User: The target is single-stranded DNA-binding protein from Bacteroidota.

Target sequence: MSINKVILVGNVGKDPVIRYFDKGVAKATFPLATSESYTNQQGETITSTEWHNIVLWRALAEVTEKTVKKGAQLYIVGKIKTRSYVDKEGVNKYITEILADTLVVLDKKQVPVTNARQPDTTGNEVHDKDSVNEPVTPYQADKSNINSDDFGTDNLSKNGPAPNQNDDDLPF

Starting binder: GYSEEELYAIMYRSLEQALLLSSDDEEVLRIFFREFKKEAGFKSDAEMEDFYYDNKHEYEEFKDHIREELQ

Predicted starting complex, target first:
Amino acid sequence: MSINKVILVGNVGKDPVIRYFDKGVAKATFPLATSESYTNQQGETITSTEWHNIVLWRALAEVTEKTVKKGAQLYIVGKIKTRSYVDKEGVNKYITEILADTLVVLDKKQVPVTNARQPDTTGNEVHDKDSVNEPVTPYQADKSNINSDDFGTDNLSKNGPAPNQNDDDLPF
Amino acid sequence: GYSEEELYAIMYRSLEQALLLSSDDEEVLRIFFREFKKEAGFKSDAEMEDFYYDNKHEYEEFKDHIREELQ
Repeated sequence: MSINKVILVGNVGKDPVIRYFDKGVAKATFPLATSESYTNQQGETITSTEWHNIVLWRALAEVTEKTVKKGAQLYIVGKIKTRSYVDKEGVNKYITEILADTLVVLDKKQVPVTNARQPDTTGNEVHDKDSVNEPVTPYQADKSNINSDDFGTDNLSKNGPAPNQNDDDLPF
Repeated sequence: GYSEEELYAIMYRSLEQALLLSSDDEEVLRIFFREFKKEAGFKSDAEMEDFYYDNKHEYEEFKDHIREELQ
């Protein structure tokens, strides 16, 4: 028996892409950034960011469509799924995704105490809009994040060689 | 014909039907090709196979997902 469990708290890098396949079958995908920082011996802060491909199905996908936007902070629990396939050019491709089974939006609404303060809320451009960093499309390799039809870009047999290059996170 | 989004939905349904009939990957692919070509209205096997190979990542993802749901 083994354990495959992933727990992430991070920020959404792009608005989710939602696709509907059949009655009651929806899929949502989006990139999630997690970062950590440490201070090196020279006193410099080094930040390391990891990007995760989050995939949700069915009811969770529908919740994602309604509640998740770029920049949102999320708590995600799921499992790692790695798939390989051979593209049209004979190149092995590897894609690693987090198949989520739990999604919690951690953003405090910017429902400020301004309602309690009444009219003086002009300066409350809350910083919960500060993206963690560069608001990029972190993994354009396949960019399964386009409109609901990431066809073509998502099955990029063409530029996946980088992922299957190394046996570094090898399962043996 | 169908838009790309619609073709993905047809692919999902065709694969779902194939997986109800067999757990063997080669047999599943044969059944899938038959159903997908018919349902998507491809004029030739070559056209349908080109779409499949261009979208093999999606095919494998759908297969994994459907298998988990069927058990």

Every structure and outcome here reflects how a prediction model sees the interface, and none is a laboratory measurement.

How does the binder fare with Y8W in helix 1 and N55Y in helix 3?

Model: Predicted affinity falls sharply, so the starting design remains the incumbent. Binder Y8 rests against target R19 and F151, while binder N55 only grazes target G152. The variant cannot be placed reliably on the target, and the pairing hides which replacement is responsible.

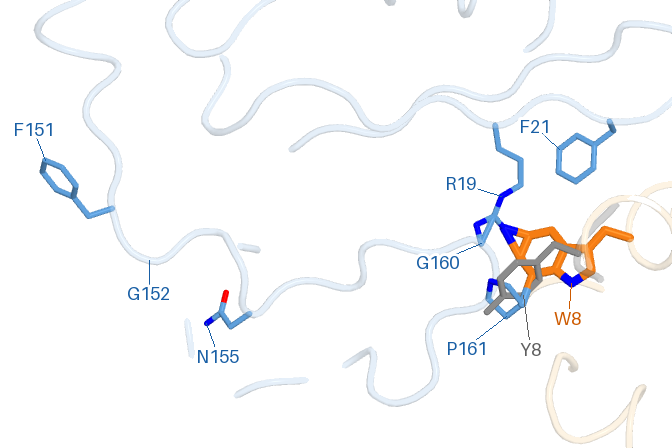
Y8W is shown near target R19, F21 and F151, with the old side chain gray, the new one orange and target residues blue. Each close-up shows one of several predicted models, with close polar atoms joined by dashes; a bond that most other predictions lack is treated as absent in the text.

User: What about Y8R together with H57I in helix 3?

Model: This variant scores far below the incumbent. It alters both binder Y8 and binder H57, which lies against target Y85 and I95. An arginine near target R19 could be repelled, but without a dependable model of the complex, that is conjecture.

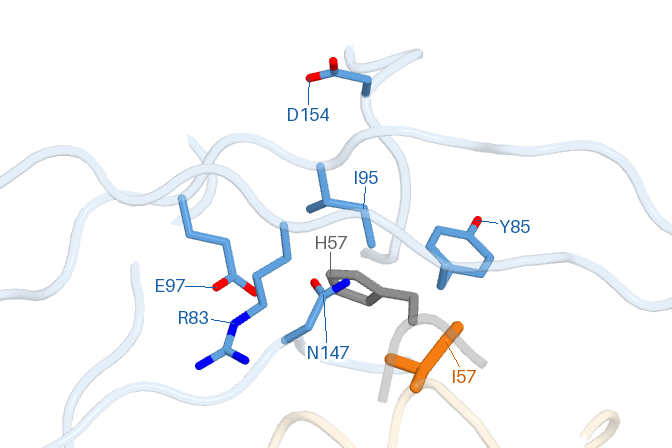
H57I is shown with target R83, Y85, I95 and E97.

User: And Y8L alone?

Model: It is predicted to impair binding severely. Leucine keeps a nonpolar surface but lacks the ring that meets target R19 and F151, and no convincing bound arrangement emerges. In this sequence background, the tyrosine seems hard to spare.

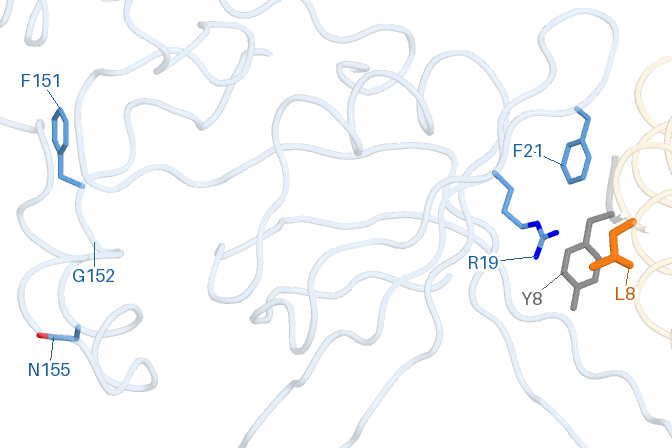
Y8L appears beside target R19, F21 and F151.

User: What does Y12M do in helix 1?

Model: It is expected to reduce affinity greatly. Binder Y12 nestles against target F21 and W57, both aromatic, whereas the methionine variant has no clear placement. A flexible chain may be a poor substitute for a broad, flat ring here.

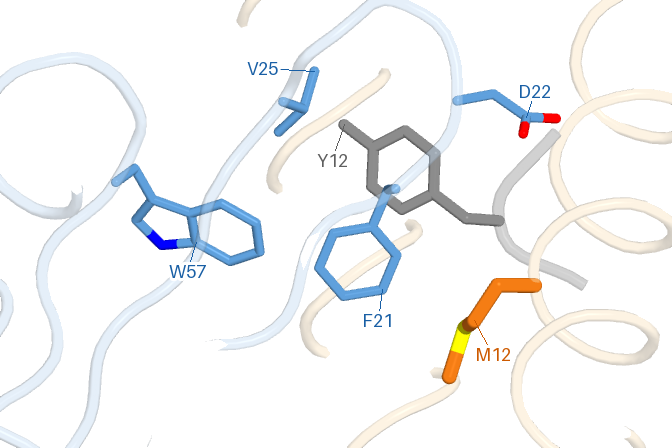
Y12M is drawn with target F21, D22, V25 and W57.

User: How about E5W with R13H, both in helix 1?

Model: The pair scores far below the incumbent. Binder E5 has no consistent partner, and binder R13 just brushes target D22, yet the variant's position on the target becomes uncertain. Such sparse contacts do not explain the loss.

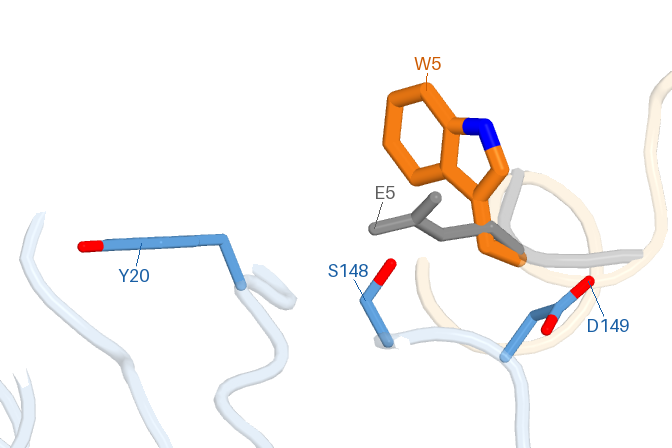
E5W is overlaid on the earlier design's pose, near target Y20, S148 and D149.

User: What happens with H65V in helix 3?

Model: Predicted affinity drops steeply. Binder H65 leans on target W57, and the valine variant yields no trustworthy complex. Valine is shorter, has no ring or polar group, and is less suited to a helix, any of which might contribute.

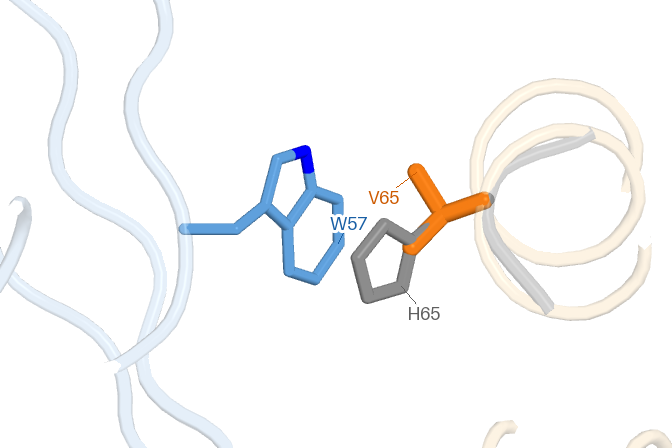
H65V is superimposed on the earlier design's pose beside target W57.

User: And N55L with F62M, both in helix 3?

Model: Predicted affinity is essentially unchanged, and the incumbent stays. Binder L55 has no steady partner in place of the faint contact with target G152. Binder F62 touches target F21 and W57, while methionine keeps only F21.

The binder also shifts: its Y12 leaves target W57, its Y8 reaches target F21, and its H57 hydrogen-bonds to target E97. These gains and losses may cancel.

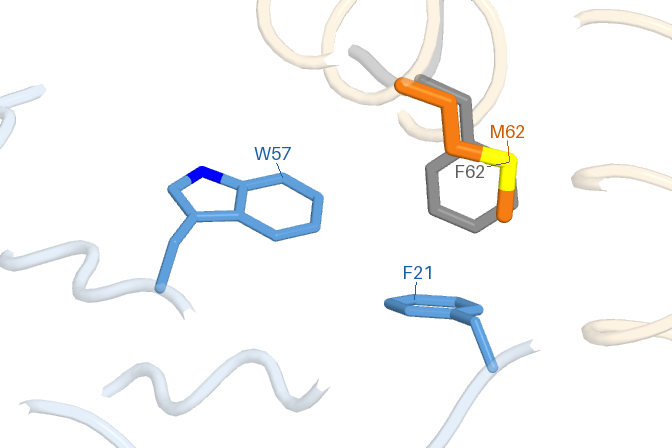
F62M is shown with target F21 and W57.

User: How does R13Q do by itself?

Model: It is predicted to impair binding heavily, and the new contacts cannot be assigned. Glutamine removes a positive charge near target D22, which could matter, but the arginine's marginal contact there hardly accounts for so large an effect.

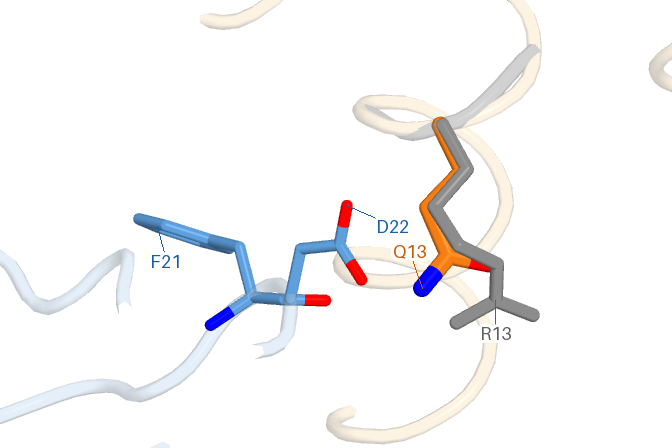
R13Q is laid onto the earlier design's pose near target F21 and D22.

User: What about D50W in helix 3?

Model: This variant scores below the incumbent. Binder D50 forms a salt bridge with K88 in a target loop, which a bulky, neutral tryptophan cannot do. The lost charge pair is a plausible cause, though the variant's bound geometry is unresolved.

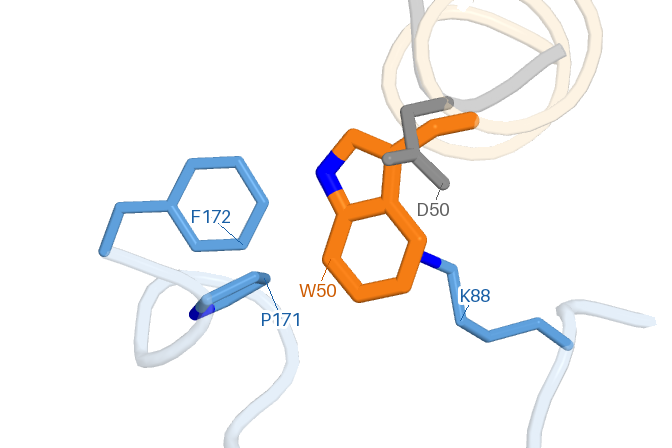
D50W appears with target K88, P171 and F172.

User: What is the effect of Y12V?

Model: Predicted affinity falls a long way, and no reliable complex emerges. Valine has much less reach than the tyrosine that meets target F21 and W57. Together with Y12M, this suggests that hydrophobicity alone is not enough at this position.

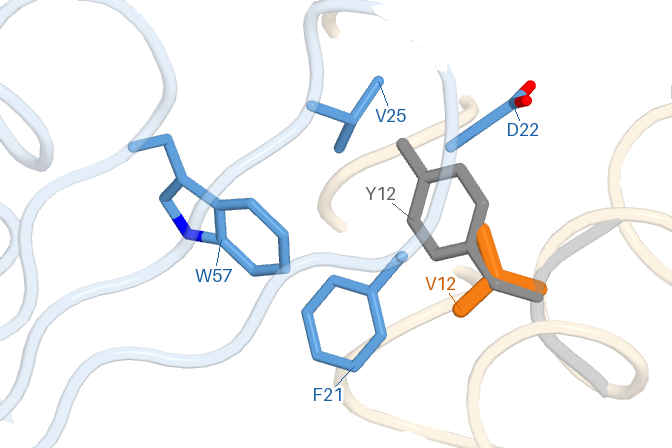
Y12V is overlaid on the earlier design's pose among target F21, D22, V25 and W57.

User: And D54L in helix 3?

Model: It is expected to reduce affinity, so the starting design is still the incumbent. Binder D54 also pairs with target K88. Leucine is uncharged and the variant's placement is doubtful, consistent with this lysine favoring acidic partners.

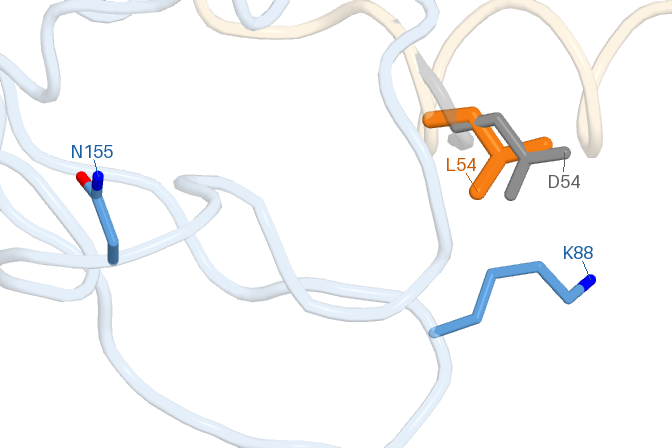
D54L is drawn beside target K88 and N155.

User: How does E61S in helix 3 compare?

Model: Predicted affinity rises, and this variant becomes the incumbent. Binder E61 lies against target K27, W57 and R83 and forms a salt bridge with that lysine, but it also sits close to the negative charge of target E97. Serine hydrogen-bonds to target K27 as the binder repositions. Relief from repulsion may outweigh the lost bridge and packing, so a charge pair is best judged along with its neighbors.

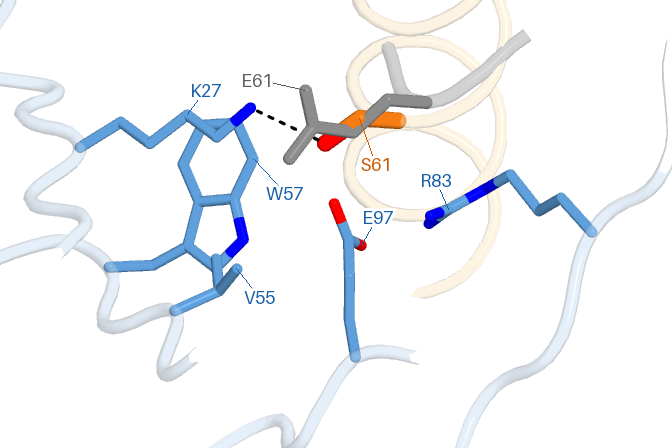
E61S is shown amid target K27, W57, R83 and E97.

User: With S61 in place, what does E69D in helix 3 do?

Model: It scores about level with the incumbent and is not kept. Both acids form a salt bridge with target R58, and in the variant binder H65 also touches and hydrogen-bonds to that arginine. The site appears to accept either side chain length.

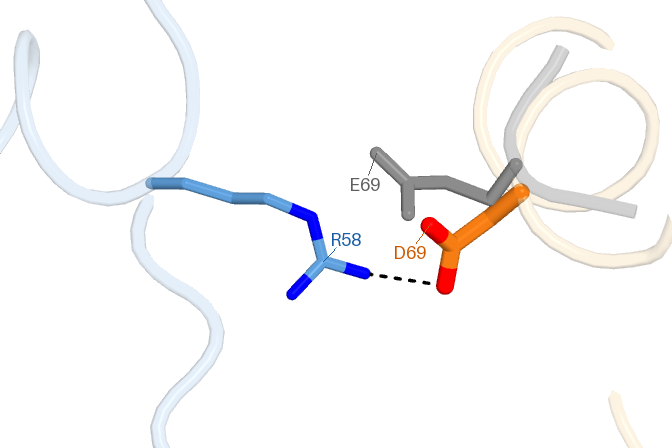
E69D appears next to target R58.

User: What about K56A in helix 3?

Model: It is expected to enhance affinity greatly, and joins E61S in the new incumbent. Alanine sits against target Y85, as lysine does. The contacts change in helix 1 instead: binder Y8 and A9 meet target F21, and binder R13 settles against target D22. Meanwhile, binder Y12 parts from target W57, and binder E16 loses a salt bridge to target K23.

A small, helix-friendly residue may let the whole binder seat better, although the local contact does not explain the gain.

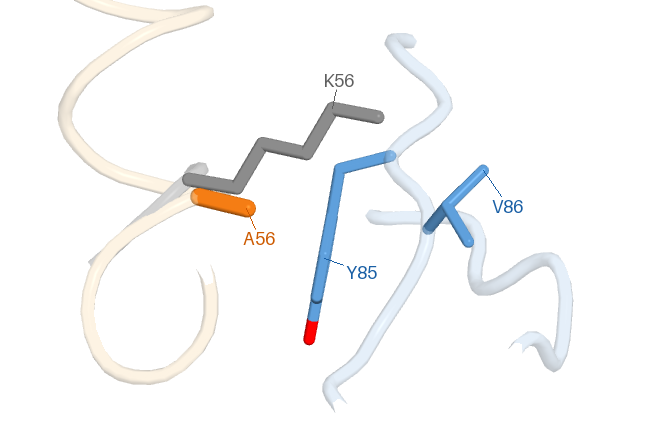
K56A is drawn with target Y85 and V86.

User: How do Y8L and F62M fare together on this background?

Model: They are predicted to improve binding, and both enter the incumbent. Binder L8 gives up tyrosine's hydrogen bond to target R19 but still lies against target R19 and F21. Binder M62 keeps target F21 and lets go of target W57. The binder shifts, and its E58 gains a salt bridge to target R19 and contact with target F21.

Neither replacement can take the credit alone. Since Y8L by itself scores far below the starting design, its effect seems to depend on M62, S61, A56 or some combination of these binder residues.

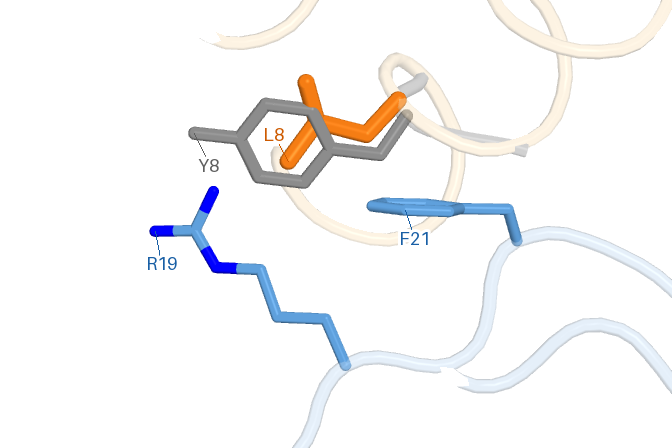
Y8L is shown by target R19 and F21, with the old binder laid onto the new pose.

User: What does H65V do in this incumbent?

Model: Predicted affinity falls markedly. Binder H65 now touches target W57 and R58 and hydrogen-bonds to the arginine, while valine retains only the tryptophan contact. Binder Y12 also loses target D22, and binder E58 loses target F21. The drop in both backgrounds suggests that histidine's shape matters beyond its hydrogen bond.

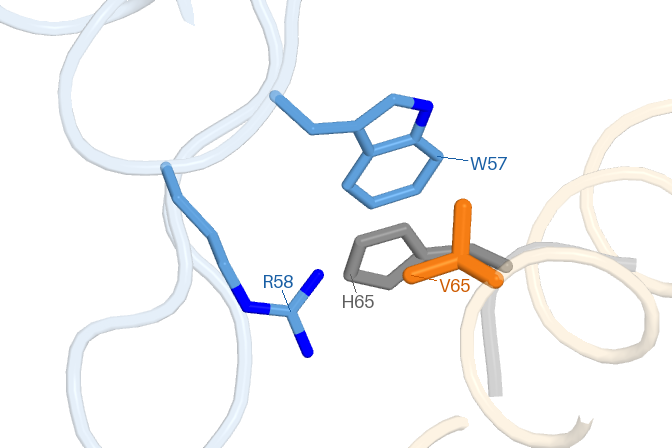
H65V appears beside target W57 and R58.

User: And D54N with E58D, both in helix 3?

Model: This variant scores far below the incumbent. Neutral binder N54 only skims target K88, where aspartate forms a salt bridge. Binder D58 keeps the bridges to target R19 and K27 but loses contact with target F21, and the binder moves. Lost charge, shorter reach or both could be responsible.

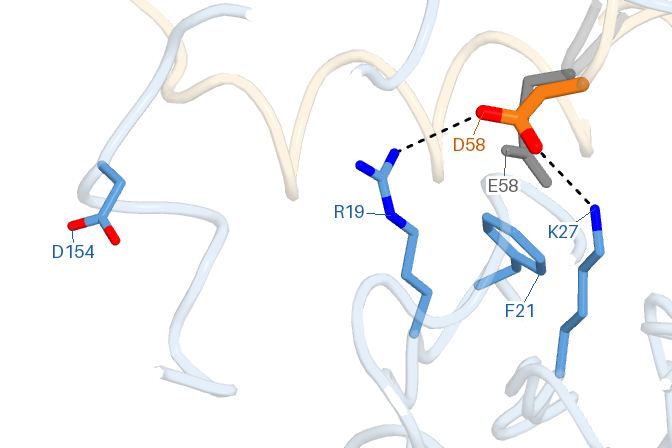
E58D is drawn with target R19, F21 and K27.

User: What happens with Y12K?

Model: It is expected to reduce affinity substantially, and the incumbent stands. Binder Y12 now rests on target F21, D22 and V25, while the lysine variant cannot be positioned with confidence. Any attraction to target D22 apparently fails to make up for the ring, in keeping with the methionine and valine results.

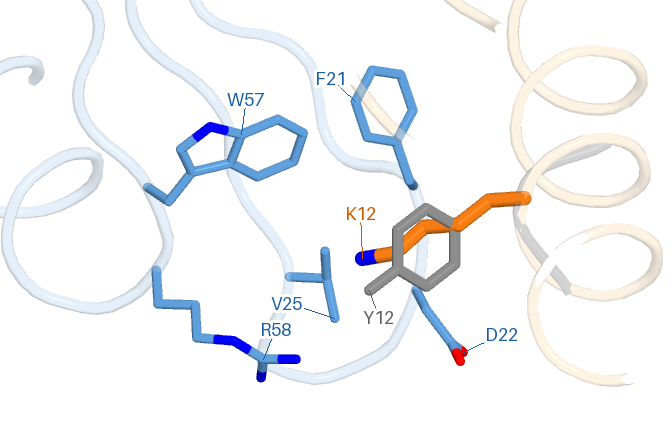
Y12K is superimposed on the earlier design's pose near target F21, D22 and V25.

User: Which design ranks highest overall?

Model: The one carrying Y8L, K56A, E61S and F62M. It scores far above the start, and its interface is predicted with confidence.

Its sequence: GYSEEELLAIMYRSLEQALLLSSDDEEVLRIFFREFKKEAGFKSDAEMEDFYYDNAHEYESMKDHIREELQ

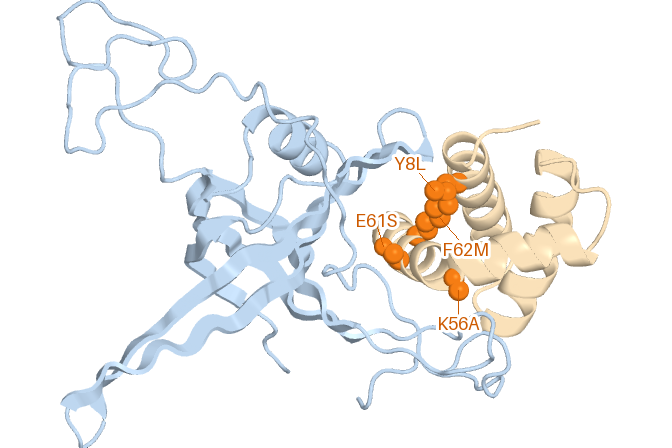
The whole final complex is shown with the target pale blue, the binder pale orange and side chains that differ from the start as orange spheres.

User: What does this target want from a binder?

Model: The predictions favor nonpolar cover for target F21, supplied by binder L8, A9 and Y12 in helix 1 and M62 in helix 3. Tyrosine is preferred at binder position 12 over methionine, valine and lysine, while leucine at position 8 depends on its background. Binder H65 is favored over valine against target W57 and R58.

They also favor acids facing the target's basic residues: binder D54 at target K88, binder E58 at target R19 and K27, and either acid at binder position 69 for target R58. Binder D64 and E68 pair with target R83 and K79, though no variant tests them. Small residues suit binder position 56, with alanine against target Y85, and position 61, with serine hydrogen-bonding to target K27.

The predictions argue against placing an acid near target E97, exchanging binder D50 or D54 for a hydrophobic residue, replacing binder R13 with glutamine, or giving up the rings of binder Y12 and H65.